The target is a bacterial NAD(P)-binding domain-containing protein.

Target sequence: MKIVIIGGTGLIGSNVTNKLRQLGHTVIAGSPSTGINALTGEGLSDALENADVVVDLSNSPSFEDGPAIQFFQTVGRNILSAERNAGVKHHVILSIVGTHLMEGMGYMRAKKIQEDLVKSSGLPYTIVRSTLFFWKF

Starting minibinder: ESEFRRWVRALGFDPDNPPLDELREIYADAVATVLVRAVLGPGRLPSRAVQEGGIPVEIESRPAPQ

This is the structural model for those sequences.
């Protein structure tokens, strides 16, 4: 398969990239440093050409709910639009356990909005929710 | 007690002196393993909680229409 990983040069993204490449898949690790910027749209359509799956591991640089909401809406719309245009068949995101229970809590509201954008996209999707962590690391 | 401290203790580490670099790697490996499974077999993952590396994980998916 061809997999495109947005945020693919970060902690989790590099691990996913390595595991999928070891299994013999073609993986594009997308980040601004590799010429793929989901916030601006730079490099998205070229990267998604013939892609089977997109994994979105991007994260807002701000934990404030306004800027975080803007980030996830902009990035989500740019990625999902490019996926529809390219005929990508599966969208995967990493989210947080409890977004539906804690949506009044700033950043968790932004994550809930990200999840809802994915759920309303019309694309097949998987939402992986972890407990714990990704603010503490 | 926080979920972070419970996790540290469940792995056999001291939550008052957690080895943060090692915990980062354990967390990344556990989450990446679940993400790889989601990429390779989206319709085969259970929707209930799955624990990897001692981390509870939830999966919600909608497969392609047949």

Every structure and binding outcome here is a computed prediction, with nothing measured at the bench.

Problem: The first mutant combines L23→Y, V36→I and R62→M. On the binder's second helix, L23 has no stable contact and V36 rests against target V16, K19 and L20. On its second strand, R62 pairs with target Y125 and hydrogen-bonds to the K119 and L123 backbones. Would dropping this mutant mean missing a better binder?

Solution: No, predicted binding declines sharply. I36 keeps the same neighbours, Y23 grazes target W135, and M62 keeps the strand pairing but loses the other hydrogen bonds. Binder W7 picks up target M102, M105 and M108, suggesting a shifted first helix, though no single substitution can be blamed.

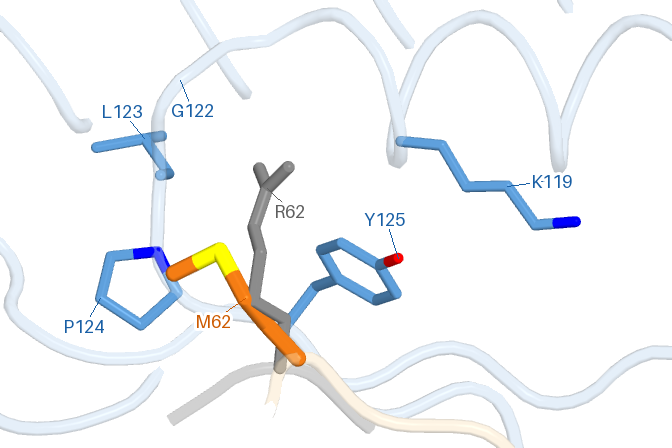
R62→M near target K119, L123 and Y125, with the old side chain gray, the new one orange and target residues blue. Each close-up shows one of several predicted models, with close polar atoms joined by dashes; some don't hold up in repeat predictions, and the text doesn't count them.

Problem: Binder P42 sits in a loop against target H90. Does P42→Q bind more tightly or more loosely than the starting design?

Solution: More tightly, by prediction, and it becomes the baseline. Q42 meets target M1, while binder E3, F4 and W7 gain contact with target F133. Replacing a rigid proline may let the helices settle differently.

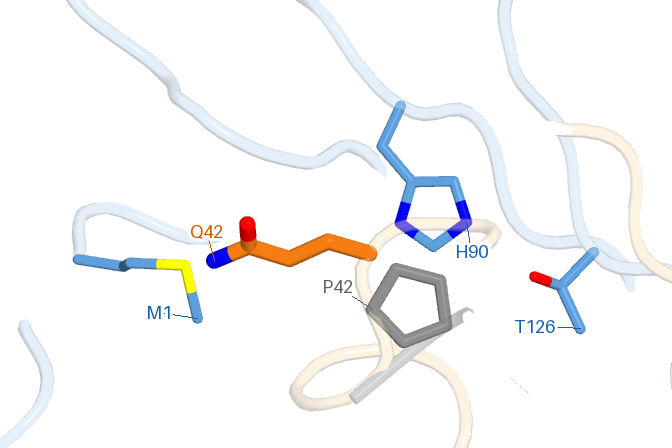
P42→Q with target M1, H90 and T126.

Problem: Binder E3, on the first helix, touches target F133, binder L23 grazes target F134, and binder D29 forms a salt bridge with target K19. Is combining E3→D, L23→I and D29→K harmful or helpful?

Solution: Harmful, the prediction says. I23 reaches target F137, but D3 leaves F133 and the salt bridge disappears. Putting one lysine beside another plausibly turns attraction into repulsion, although that change is not isolated.

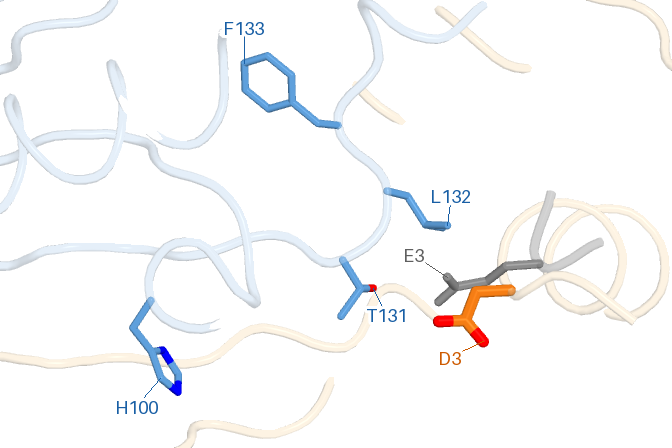
E3→D with target T131, L132 and F133.

Problem: Binder R62 pairs with target Y125 and hydrogen-bonds to the K119 backbone. How would R62→K change engagement with the target?

Solution: Predicted engagement is essentially unchanged, so the baseline stays. Lysine keeps the positive charge and the Y125 contacts. The bond to K119 goes, and appears dispensable.

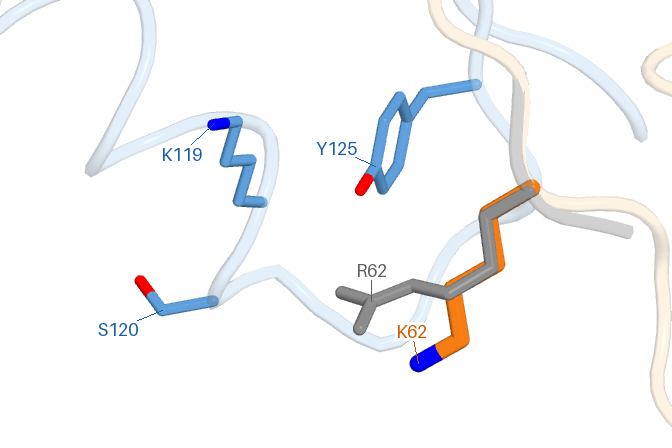
R62→K with target K119, S120 and Y125.

Problem: Binder E3 lies against target F133. Does E3→D alone strengthen or weaken the complex?

Solution: It does neither in the model. The shorter acid still reaches F133. That points to L23→I or D29→K, or the combination, as the trouble in the earlier triple mutant.

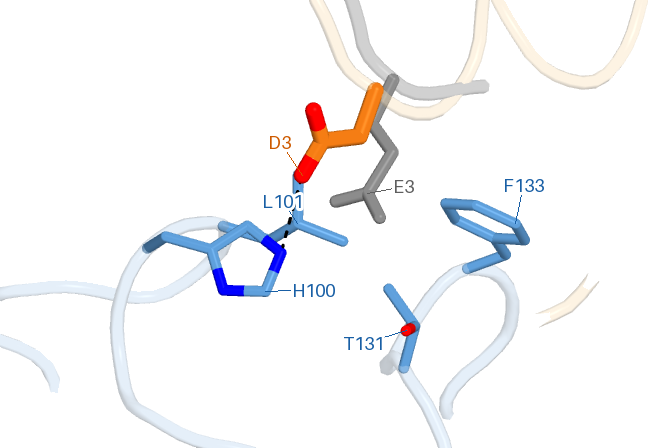
E3→D with target H100, L101, T131 and F133.

Problem: Next come V50→I, V57→F and R62→K, all on the binder's strands. V50 has no lasting contact, V57 skims target V128 and R129, and R62 bonds to target K119 and Y125. Would passing over this mutant cost us a better binder?

Solution: No, it is predicted to bind about the same. I50 stays uninvolved, K62 holds Y125, and F57 covers target V128, R129 and S130. The binder's first helix loses target F133, so gains and losses may cancel.

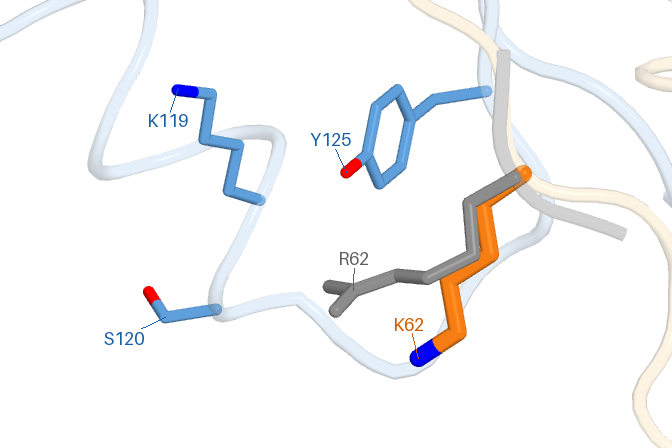
R62→K beside target K119, S120 and Y125.

Problem: Binder Y27, on the second helix, hydrogen-bonds to target S130 and T131 and leans on F133 and F134. Binder V57 skims target V128 and R129, and binder S61 hydrogen-bonds to target T126. With Y27→Q, V57→F and S61→Q, is binding tighter or looser?

Solution: Tighter in the model, and all three join P42→Q in the baseline. Q27 hydrogen-bonds to the backbone of target F133 and F134, F57 lies on target V128 and S130, and Q61 rests on T126. Binder L20 and L23 also close against F134. A flexible amide may suit this target loop's backbone, but the credit belongs to the set.

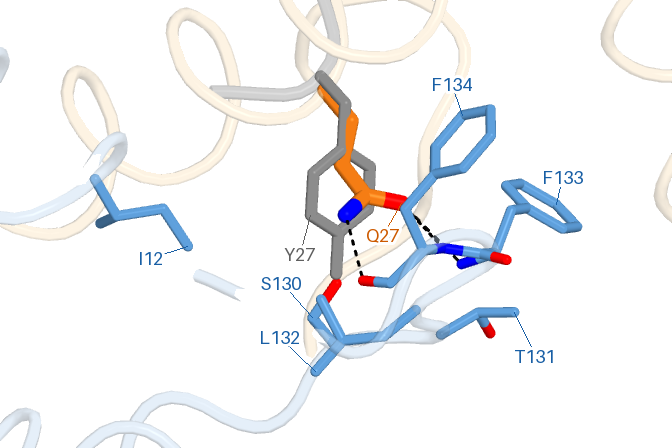
Y27→Q with target I12 and S130 through F134.

Problem: Binder L40, Q61 and A64 touch target H25, T126 and P124, respectively. Are L40→I, Q61→P and A64→S together harmful or helpful?

Solution: Very harmful, according to the prediction. All three new residues make only glancing contact, and binder R62 loses its bonds to target K119 and L123. Proline may distort the binder's pairing strand, though the other substitutions could contribute.

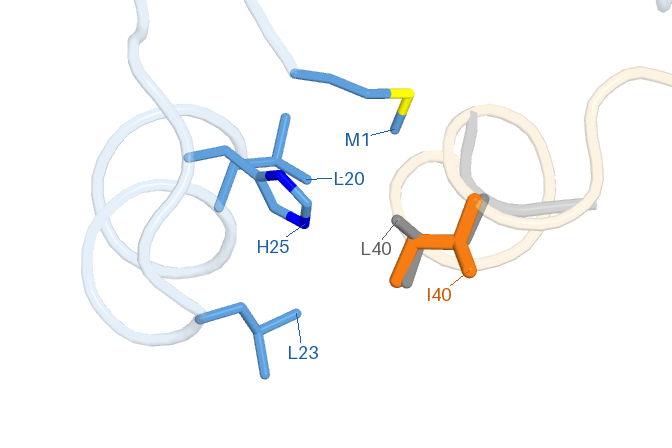
L40→I with target M1, L20, L23 and H25.

Problem: In the current baseline, R62 bonds to the backbones of target K119, L123 and Y125. What does R62→K do to engagement now?

Solution: It leaves modelled engagement about where it was. K62 retains only the pairing and packing with Y125, again suggesting that arginine's extra hydrogen bonds are optional.

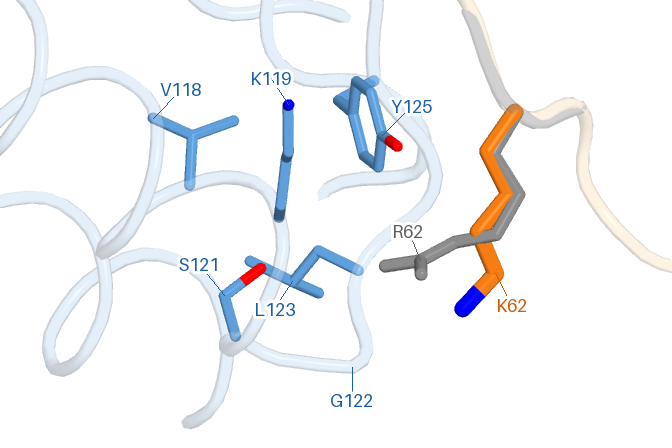
R62→K with target K119, L123 and Y125.

Problem: Binder L35, on the second helix, nestles among target V16, L57 and V128. Binder Q42 brushes target M1 and H90, and binder I59 touches target V128. Do L35→Y, Q42→L and I59→N strengthen or weaken the complex?

Solution: They greatly weaken the predicted complex. Y35 reaches more target residues and hydrogen-bonds to the L94 backbone, while L42 meets H90. However, N59 loses V128 and the first helix leaves target F133. Tyrosine may crowd this hydrophobic pocket while asparagine removes its greasy cover, so more contacts need not mean a better fit.

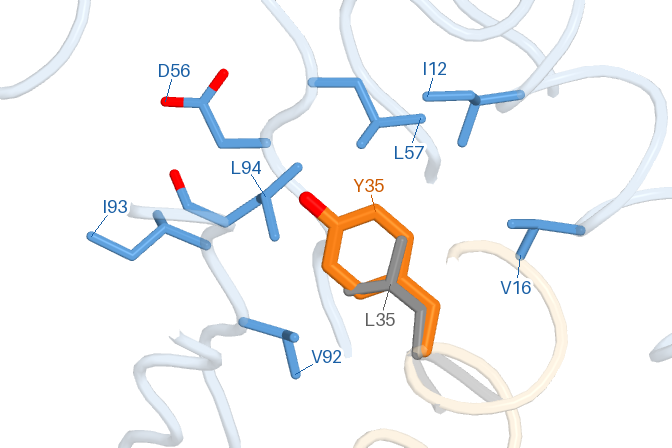
L35→Y among target I12, V16, L57, V92 and L94.

Problem: Binder W7 touches target F133 and F134, binder V31 meets target I12 and L94, and binder Q61 rests on target T126. Would skipping the mutant with W7→F, V31→I and Q61→A mean missing a better binder?

Solution: No, expected binding falls steeply. F7 keeps only F133, I31 adds target S130, and A61 still touches T126. Binder Q27 loses its bond to F133. A smaller ring and a bulkier helix residue might both disturb the fit, but the three effects cannot be separated.

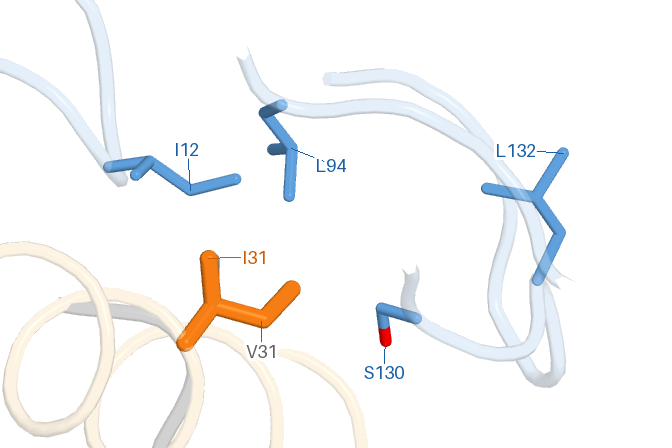
V31→I with target I12, L94, S130 and L132.

Problem: Binder Q61 sits against target T126. Does Q61→R bind more tightly or more loosely than the baseline?

Solution: More loosely, as computed. R61 still touches T126, while neighbouring E60 loses packing against target K119 and binder G43 loses a hydrogen bond to target H90. These small shifts offer no clear explanation.

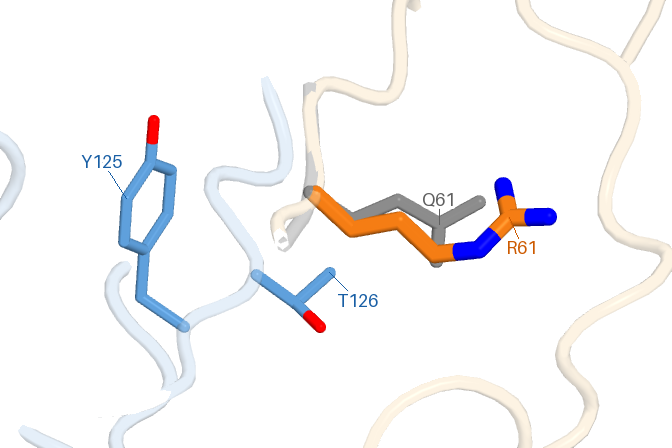
Q61→R with target Y125 and T126.

Problem: Binder I55, on the second strand, only brushes target S130, T131 and F133. Is I55→N harmful or helpful?

Solution: Harmful to predicted binding. N55 still grazes T131 and F133, and binder G43 loses its bond to target H90. The local contacts explain little; perhaps isoleucine supports the strand's shape better.

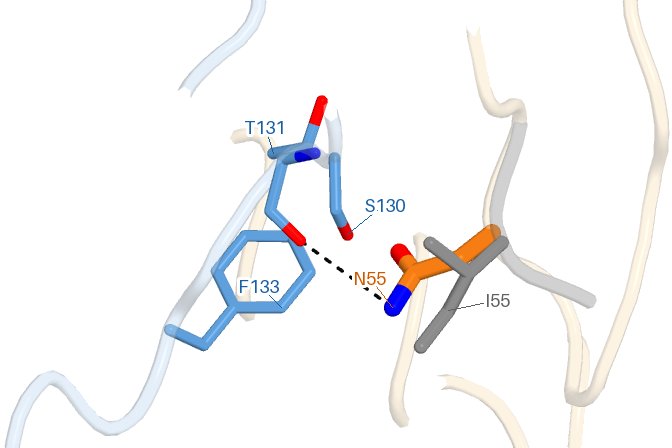
I55→N with target S130, T131 and F133.

Problem: Binder W7 lies against target F133 and F134. How would W7→V change engagement?

Solution: It weakens modelled engagement. V7 touches target L132 instead, binder L20 and R24 lose F134, and binder Q27 loses its bond to F133. The broad tryptophan ring probably holds this aromatic loop where other binder residues can reach it.

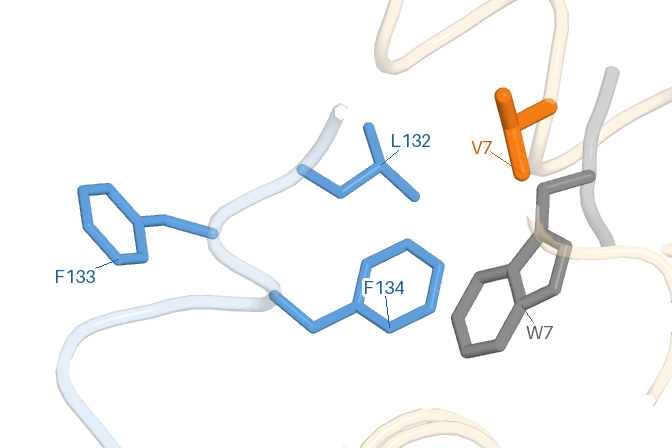
W7→V with target L132, F133 and F134.

Problem: Binder L20 touches target F134, binder Q27 bonds to the target's F133 and F134 backbone, and binder F57 covers target V128 and S130. Do L20→K, Q27→E and F57→H strengthen or weaken the complex?

Solution: They weaken it in the prediction. K20 and E27 preserve those contacts, while H57 loses V128. New charges beside hydrophobic rings, along with a more polar ring on the strand, may be costly even when most contacts survive.

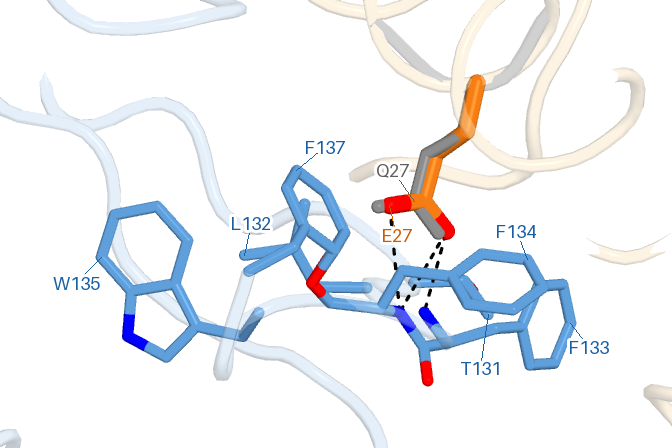
Q27→E with target L132, F133 and F134.

Problem: Consider E3→L, Q27→R and A32→T. Binder E3 touches target F133, binder Q27 bonds to target F133 and F134, and binder A32 fits against target N15, V16 and K19. Would leaving this mutant out forfeit a better binder?

Solution: No, computed binding is about level, and the baseline stays. L3 meets target L132, R27 bonds to that residue's backbone and touches target W135, and T32 keeps N15 and V16. The target loop seems to allow an alternative arrangement.

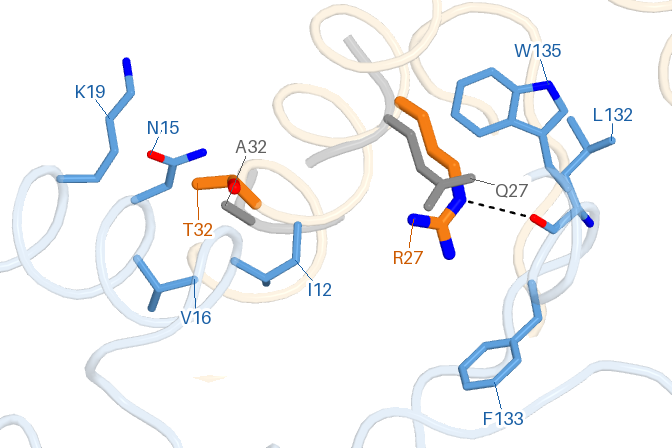
Q27→R and A32→T with target N15, V16, K19, L132 and W135.

Problem: Binder L23 rests on target F134. In the binder's loops, Q42 brushes target M1 and H90, and P63 grazes target P124. Do L23→Y, Q42→I and P63→L make binding tighter or looser?

Solution: Much looser, by prediction. Y23 and I42 make no stable contact, and L63 only skims H90 and P124. The binder's first helix moves from target F133 and F134 toward M102 and M105. The first mutant also carries L23→Y and reaches those methionines, making tyrosine a suspect, though it is never tested alone.

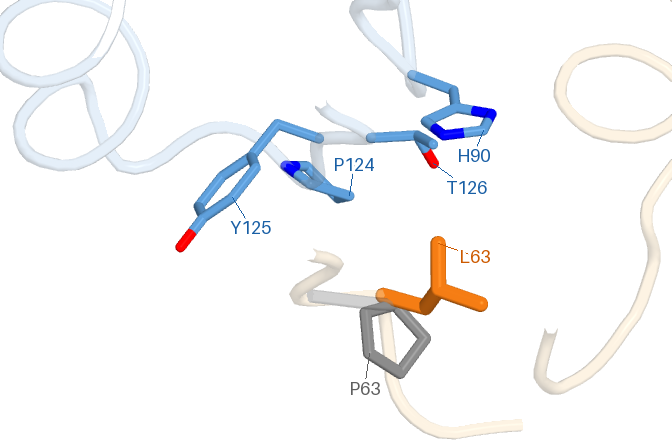
P63→L with target H90, P124, Y125 and T126.

The best design carries Y27→Q, P42→Q, V57→F and S61→Q. It is predicted to bind far better than the start, with a confidently modelled interface.

Final sequence: ESEFRRWVRALGFDPDNPPLDELREIQADAVATVLVRAVLGQGRLPSRAVQEGGIPFEIEQRPAPQ

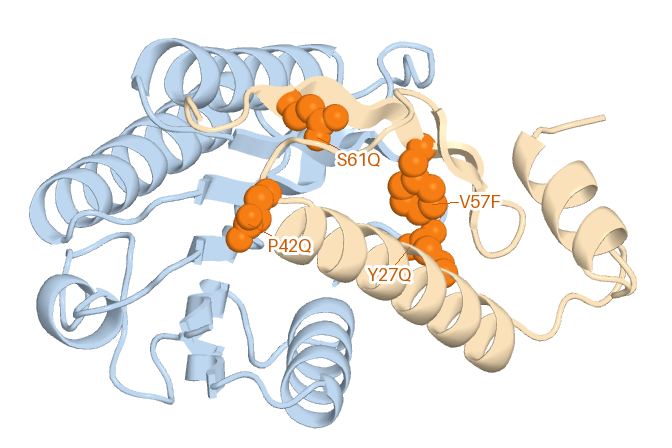
The final complex, with the target pale blue, the binder pale orange and side chains that differ from the start as orange spheres.

For this target, the predictions favor a hydrophobic helix face, with binder V31, L35, V36 and V39 covering target I12, V16, L20, L57 and L94, and an acid at binder position 29 facing target K19. Alongside it, binder E58, E60 and R62 pair with the target's Y125 to R129 strand, the acids forming salt bridges with target R129 and K119. Arginine and lysine serve about equally at binder position 62.

At the target's F133 and F134 loop, they favor a large aromatic at binder position 7, leucines at 20 and 23, and a hydrogen-bond donor at 27. Glutamine at 42 helps on its own, whereas Q27, F57 and Q61 earn their place as a group.

The predictions argue directly against valine at binder position 7, asparagine at 55 and arginine at 61. Combined mutants add more tentative warnings against tyrosine at 23 or 35, lysine at 29, proline at 61, and polar replacements for the hydrophobic residues at 20, 57 and 59.